Substitutions in a minibinder against a Vibrio glyoxalase

The binder covers a patch of a Vibrio glyoxalase where a helix leads through a short loop into a strand, with a second helix to one side. The surface mixes hydrophobic side chains with lysines, glutamines and exposed backbone groups. Every structure and binding effect described here is inferred by computation, and none has been measured.

Target sequence: MSGQFHHISLTVSDLIVSQKFYALFGYQLERNFQDEQVTIHMLENQGSRIELFHFNGEAFTPTPEPLMTLRRMGITHFALRVSGLETFHRKLSEVTNITTIYNARLGSFRYFFCSDPDGNQIEVIEE

Starting binder, 65 residues: MKLFDLFKSKEEIEKFFQEQLDAYVEFNPDDPNLEEKKKKQKEIMKEYWEFYEKNPPSKRKKLKR

This is the structural model for those sequences.
Amino acid sequence: MSGQFHHISLTVSDLIVSQKFYALFGYQLERNFQDEQVTIHMLENQGSRIELFHFNGEAFTPTPEPLMTLRRMGITHFALRVSGLETFHRKLSEVTNITTIYNARLGSFRYFFCSDPDGNQIEVIEE
Amino acid sequence: MKLFDLFKSKEEIEKFFQEQLDAYVEFNPDDPNLEEKKKKQKEIMKEYWEFYEKNPPSKRKKLKR
């Protein structure tokens, strides 16, 4: 098999905060790299990966408004599968902004959205 | 090297990795792969520790993110 999803990369304002957030979903540091311009943490969970990029610089550009509300081209969100959706919903409500739990019209799964530490939209899904 | 700006001591590294594991267990108490995750985390923490030993904070302080 020659083409498989490997990771998504996120530019983050704080590596510690973001790594702690994704640890809730089971992501652990797999590899790291650092030079004068960048610190990179590759996080891994059961074969899937999230890469965190922190650029060393004077200016921090905040996360733009969510693409879903702006009709902009690009990645609108990514999704993380969990077991125990109600438990995740309750506990994440203490950590960040979340939506209510929705029932999917296609299939029999449920989901909600939450924000990561930099405002990226995460779909939390139970199948 | 900017990695050590994240942590000021080995104790902070150990606390960080323990906090990540504790959060995962709280959110996923019934994960059948928990022991495998604990073992993998200890190996990664050891690699991180060895890197820290080569670049202790006393040599690299004063740099901003």

In the starting model, the binder's first helix lies against both target helices, while its second helix and N-terminal loop meet the strands. Each variant is compared with the parent sequence, meaning the best design up to that point.

What does R65K, at the binder's C-terminus, do?

Result: Predicted binding is essentially unchanged, and the parent sequence stays. Neither arginine nor lysine keeps a lasting contact with the target, and the positive charge is conserved.

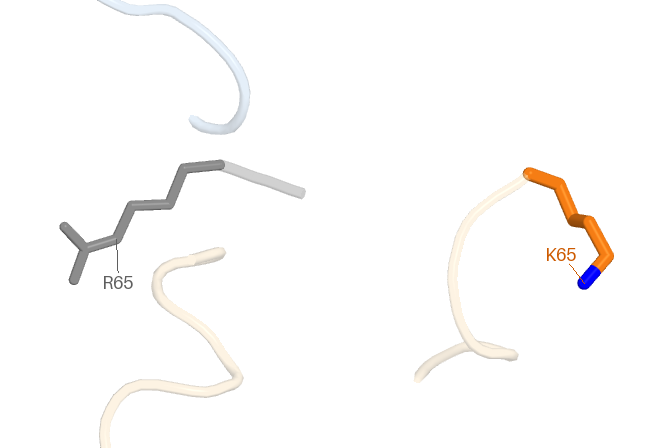
R65K with the old binder laid onto the new pose, old side chain gray and new orange; target residues, blue in close-ups, are too distant to be drawn. Only one of the repeated predictions is pictured each time, with dashes for its possible hydrogen bonds; a bond that most other predictions lack is treated as absent in the text.

How does F16S, in the binder's first helix, fare?

Result: The variant is a poorer predicted binder and is dropped. F16 rests against target I16, Q19 and K20, whereas the serine variant cannot be placed reliably. A small polar group probably cannot cover the isoleucine and the neighboring hydrocarbon stems as a ring does.

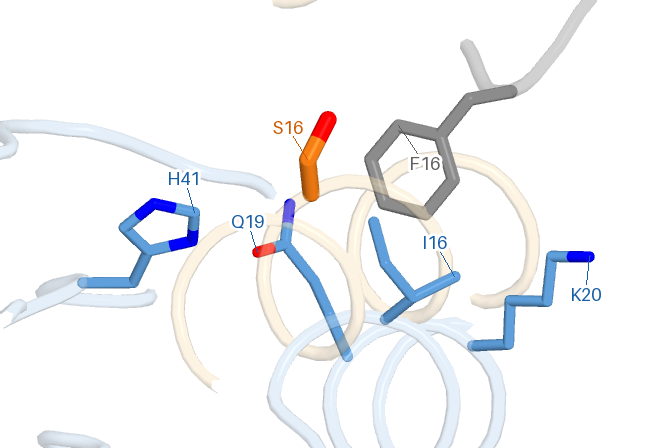
F16S laid onto the parent's pose, with target I16, Q19, K20 and H41.

What follows from N28V, in the loop between the binder's helices, together with Y48H in the second helix?

Result: The calculation has no clear preference, so the parent sequence stays. V28 keeps the contact with target F88 but lacks the asparagine's hydrogen bond to the backbone of target L24. H48 gives up the tyrosine's contact with target L29 and only grazes target E30 and N32. The binder shifts, bringing its F17 onto target L29 and its Y24 onto target L24, which may offset the losses.

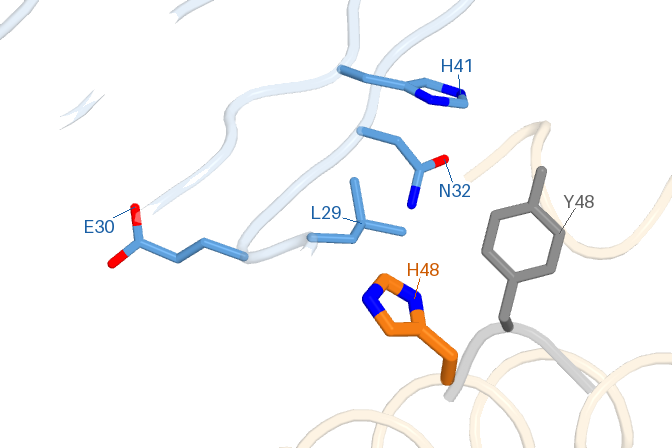
Y48H with target L29, E30, N32 and H41.

What about N28Q alone?

Result: This substitution is expected to help, and it enters the parent sequence. Glutamine still lies against target F88, but its hydrogen bond goes to the backbone of target S83 instead of L24. The extra methylene plausibly gives the amide more reach. Binder F17 and K37 also gain packing against target L29 and Q28, respectively.

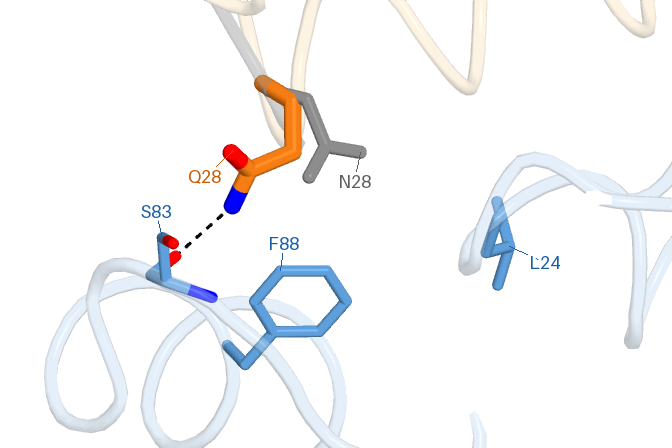
N28Q with target L24, S83 and F88.

How do K2S and L3Q in the N-terminal loop combine with K37R in the second helix?

Result: The variant underperforms in silico and is set aside. In the parent, K2 has no lasting contact and L3 meets target L15. K37 hydrogen-bonds to target N45 and the backbone of target G26, and it engages target Q28 through both packing and a backbone hydrogen bond. The variant has no dependable placement, so the loss cannot be assigned to one substitution.

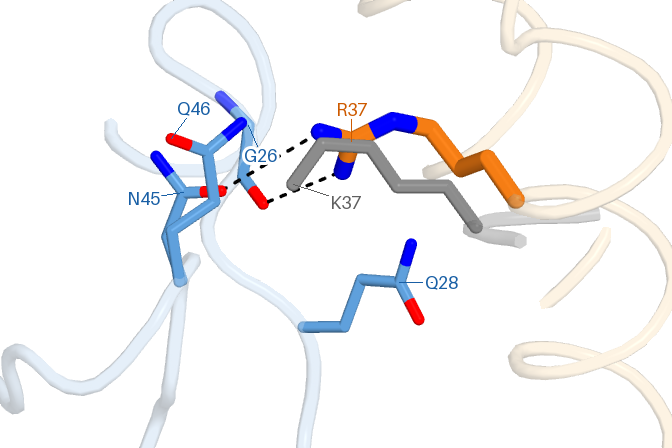
K37R with target G26, Q28, N45 and Q46.

What happens with L3W plus F51Y, in the second helix?

Result: The pair is favored by the calculation, and both are carried forward. Where leucine met target L15, tryptophan spreads over target I16, L29 and H41, hydrogen-bonds to that histidine and makes a backbone hydrogen bond to target Q34. The pose shifts: binder K40 gains target Q28 and E30, F4 leaves target Q34, and E19 loses its salt bridge to target K20. Position 51 has no lasting contact either way, so the broad indole ring is the likelier contributor, though this variant does not isolate it.

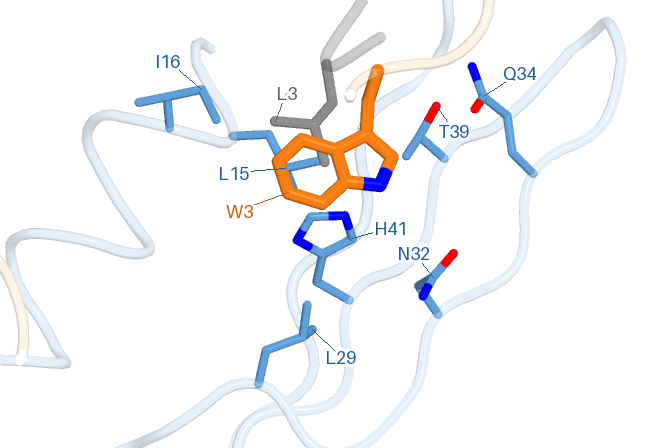
L3W with target L15, I16, L29, Q34 and H41 among the residues drawn.

What is the effect of M1E with F16Q?

Result: They are predicted to destabilize the complex greatly and are not kept. In the parent, M1 makes a backbone hydrogen bond to target Q34, and F16 covers target I16 and K20. The variant yields no trustworthy pose. A polar residue at 16 again accompanies a loss, but the new N-terminal charge may also matter.

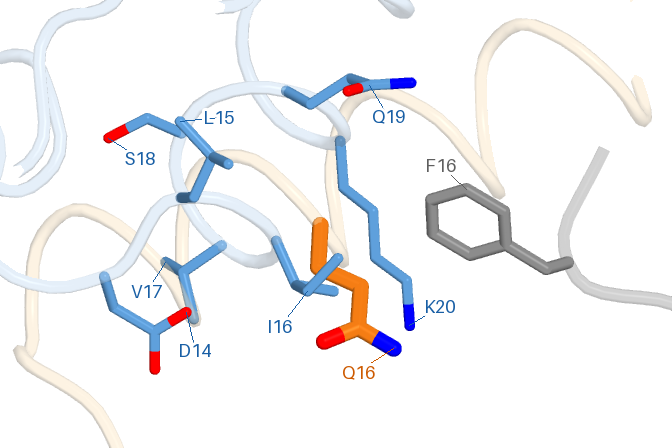
F16Q laid onto the parent's pose, with target D14 through K20.

How does W3M compare with the parent sequence?

Result: It is a much poorer predicted binder, so W3 stays. Methionine lies against target N32 alone, giving up the packing on target I16, L29 and H41 along with the hydrogen bonds. Binder E19 regains its salt bridge, while K40 loses target E30. A flexible hydrophobic chain apparently cannot stand in for the ring.

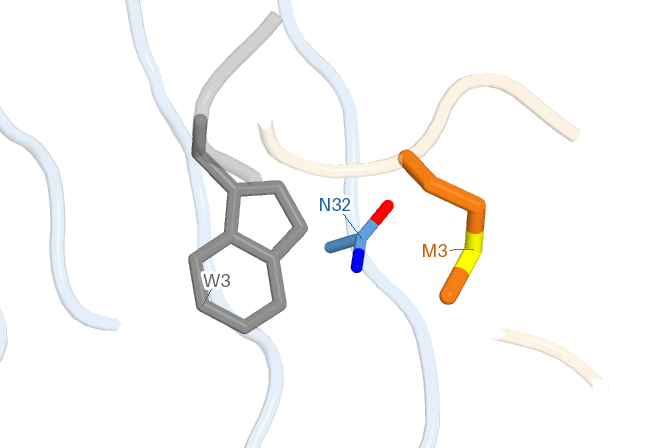
W3M with target N32, the old binder laid onto the new pose.

What comes of F17Y, Q28V and K40L, spread over both helices and their connecting loop?

Result: The calculation strongly disfavors the set, which is dropped. In the parent, F17 meets target L29, binder Q28 meets target S83, and K40 lies along target Q28 and E30 while pairing with target E44. Leucine cannot form that salt bridge, but without a reliable pose the cause remains open.

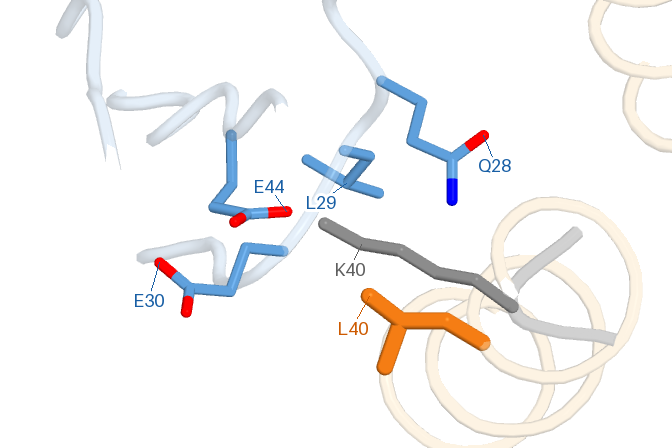
K40L with target Q28, L29, E30 and E44.

What does the charge reversal E19R do in the first helix?

Result: It is expected to hurt considerably, and E19 is retained. The glutamate only brushes target K20 in this parent, and the variant cannot be placed with confidence, so contacts explain little. Repulsion between arginine and that lysine is a reasonable inference.

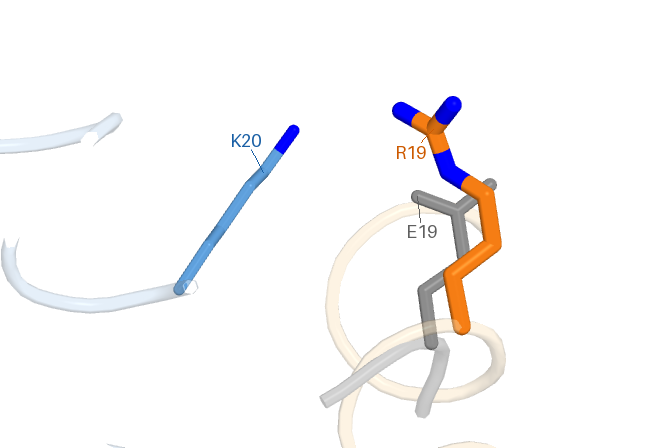
E19R laid onto the parent's pose, with target K20.

How does K37R behave on its own?

Result: It underperforms in silico by a wide margin and is not adopted. Arginine keeps the lysine's hydrogen-bond partners but trades packing against target Q28 for another hydrogen bond to it. The binder shifts, with W3 leaving target I16 and L29 and K40 leaving target Q28. Accommodating the larger guanidinium group may cost more in packing than is gained here and around target Q19 and K20.

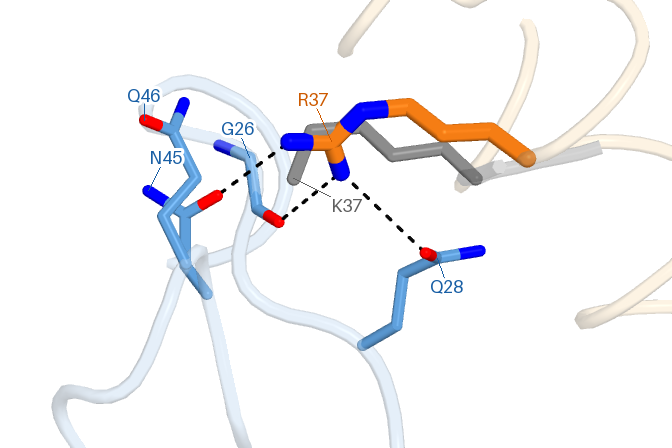
K37R with target G26, Q28, N45 and Q46.

What if K37R comes with W3Q and with N33K in the connecting loop?

Result: This variant is a far poorer predicted binder, and the parent sequence stands. Q3 loses the tryptophan's contacts and merely skims target R31 and N32, while R37 engages only target G26. Position 33 hardly reaches target Q46 either way. In the shifted pose, binder F16 moves from target I16 and K20 to L29, suggesting a disturbance across the interface.

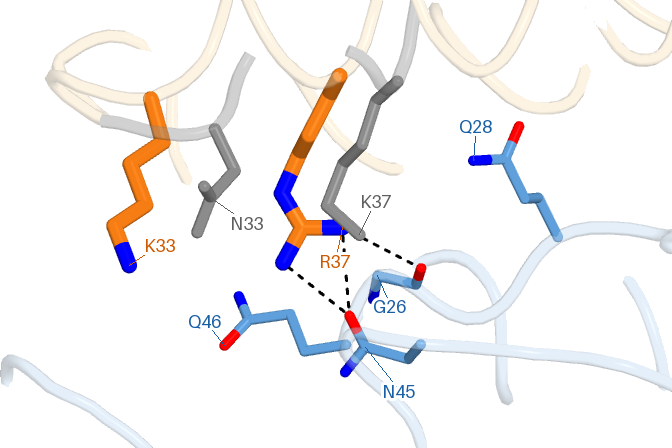
K37R and N33K with target G26, Q28, N45 and Q46.

How do K37H, I44V and Y48M, all in the second helix, fare?

Result: The variant performs about level with the parent sequence in silico and does not replace it. H37 packs against and hydrogen-bonds to target G26 and Q28, but misses target N45. V44 keeps the contact with target L29, whereas M48 loses both that residue and the tyrosine's hydrogen bond to target N32. Binder K40 also loses packing, but gains elsewhere, including the E19 salt bridge to target K20, may compensate.

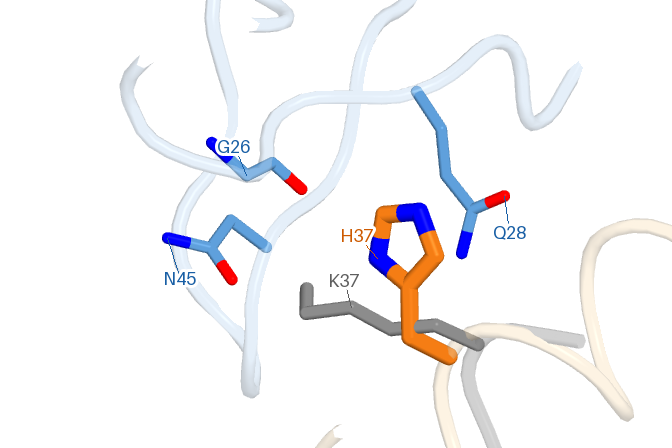
K37H with target G26, Q28 and N45.

What happens when W3N is paired with Y24L in the first helix?

Result: A large destabilization is predicted, and neither is kept. N3 offers only a hydrogen bond to target N32 in place of the tryptophan's broad contact. Y24 lies against target F25 and G26, whereas binder L24 scarcely reaches target A23 and G26 in the shifted pose. The loss of either ring could contribute.

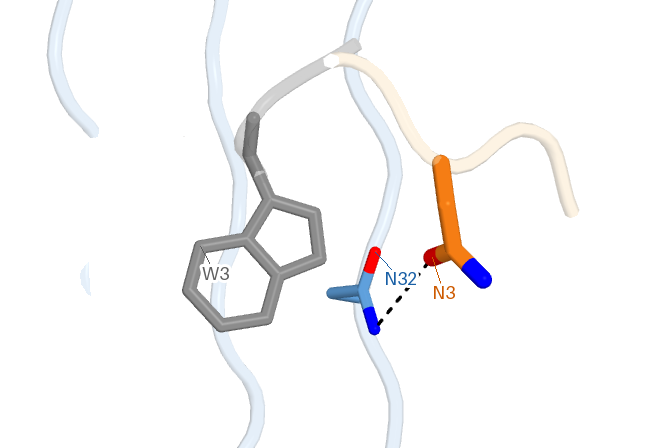
W3N with target N32, the old binder laid onto the new pose.

What do Q41W and I44L in the second helix do alongside K64L near the C-terminus?

Result: The variant outperforms in silico and becomes the parent sequence. Q41 only grazes target Q28, but W41 lies against both target A23 and Q28, plausibly filling space between helix and strand. L44 keeps the contact with target L29, and position 64 remains without a lasting partner. Binder Q28 gains hydrogen bonds to the backbone of target L24 and F25, while K40 loses target E30 and E44. The contacts point to W41, though the substitutions are not separated here.

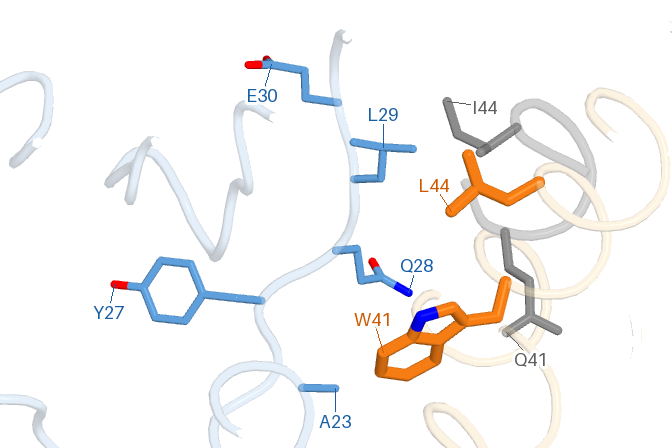
Q41W and I44L with target A23, Y27, Q28, L29 and E30.

How does Q20S, in the first helix, turn out?

Result: It is strongly disfavored by the calculation, so Q20 stays. Glutamine stretches across target Q19, K20 and A23. Serine is probably too short to do so, although the variant gives no dependable pose to confirm this.

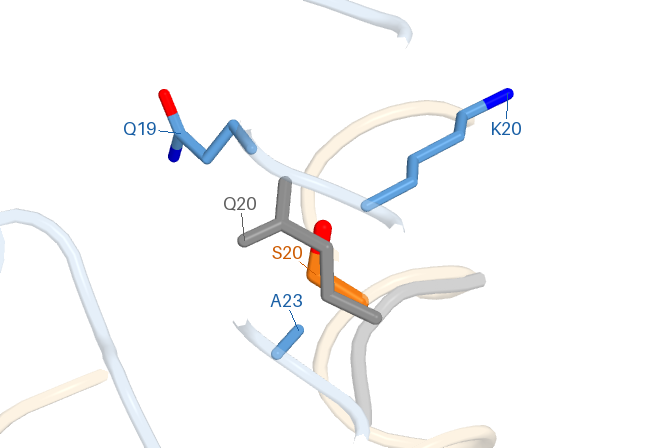
Q20S with target Q19, K20 and A23.

What follows from W3Y with A23G in the first helix and K40R in the second?

Result: The variant is a better predicted binder, and all three are carried forward. In this parent's model, W3 packs only against target H41. Y3 just brushes target Q34, while binder F4 takes over the histidine and F17 gains target L29. Position 23 still only skims target L24, and R40 meets target Q28 as lysine did. The substituted residues' own contacts do not explain the gain, which may come from repacking of other side chains.

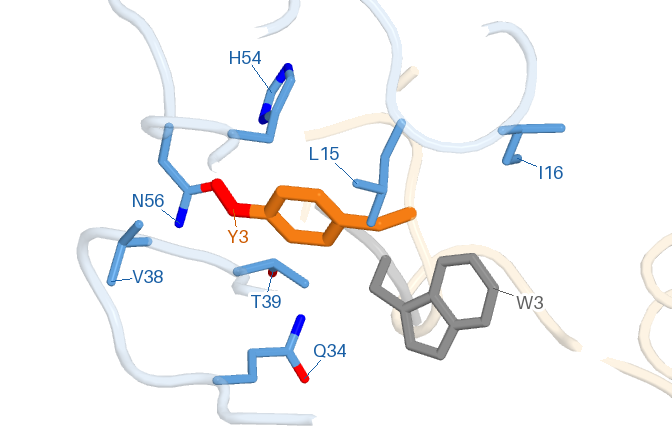
W3Y with target L15, I16, Q34, V38, T39, H54 and N56.

What is the effect of W41H?

Result: The substitution is expected to hurt, and W41 is retained. Histidine loses target A23 and hardly reaches target Q28, suggesting that the larger ring is needed to span them. Binder F4, F17 and Y48 also lose their respective contacts with target H41, L29 and N32.

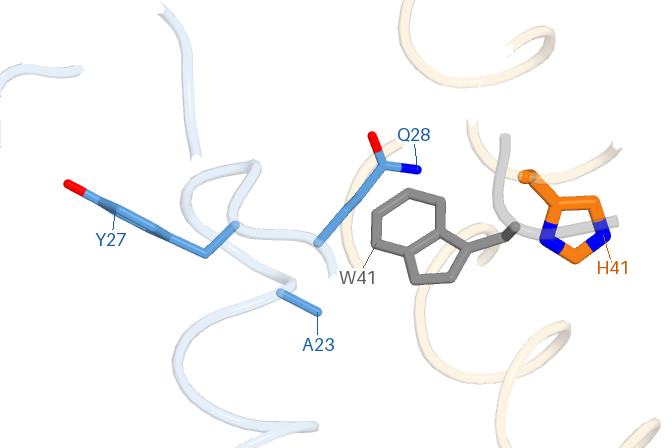
W41H with target A23, Y27 and Q28.

The best design overall carries L3Y, A23G, N28Q, K40R, Q41W, I44L, F51Y and K64L. It is a far better predicted binder than the starting design, and its interface is modelled with confidence.

Final sequence: MKYFDLFKSKEEIEKFFQEQLDGYVEFQPDDPNLEEKKKRWKELMKEYWEYYEKNPPSKRKKLLR

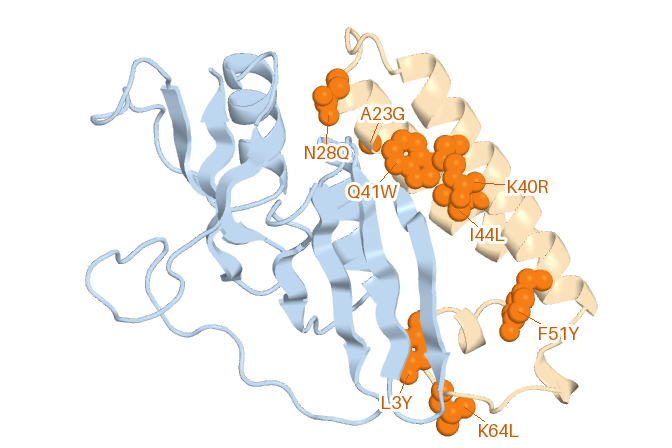
The whole final complex, target pale blue and binder pale orange, with side chains that differ from the start as orange spheres.

Along the target helix bearing I16, Q19 and K20, the predictions favor a binder with a phenylalanine ring at 16, an acidic side chain at 19 and a long amide at 20. Binder F27 lies among target L24, F88, K91 and L92, and E26 pairs with target K91, though neither position is varied. Around the target's loop and strand, the predictions favor glutamine at binder position 28 to reach exposed backbone, lysine at 37 to combine packing with hydrogen bonds, and tryptophan at 41 to span target A23 and Q28. Binder F17 and Y48 cover target L29. At binder position 3, an aromatic residue does best, although its modelled contacts vary.

The calculations argue against serine at binder positions 16 or 20, arginine at 19 or 37, methionine at 3 and histidine at 41. Amides at 3 or 16 also fare poorly, though they appear only alongside other substitutions. Overall, the predictions favor side chains that preserve packing across the whole patch over those that add a local hydrogen bond at its expense.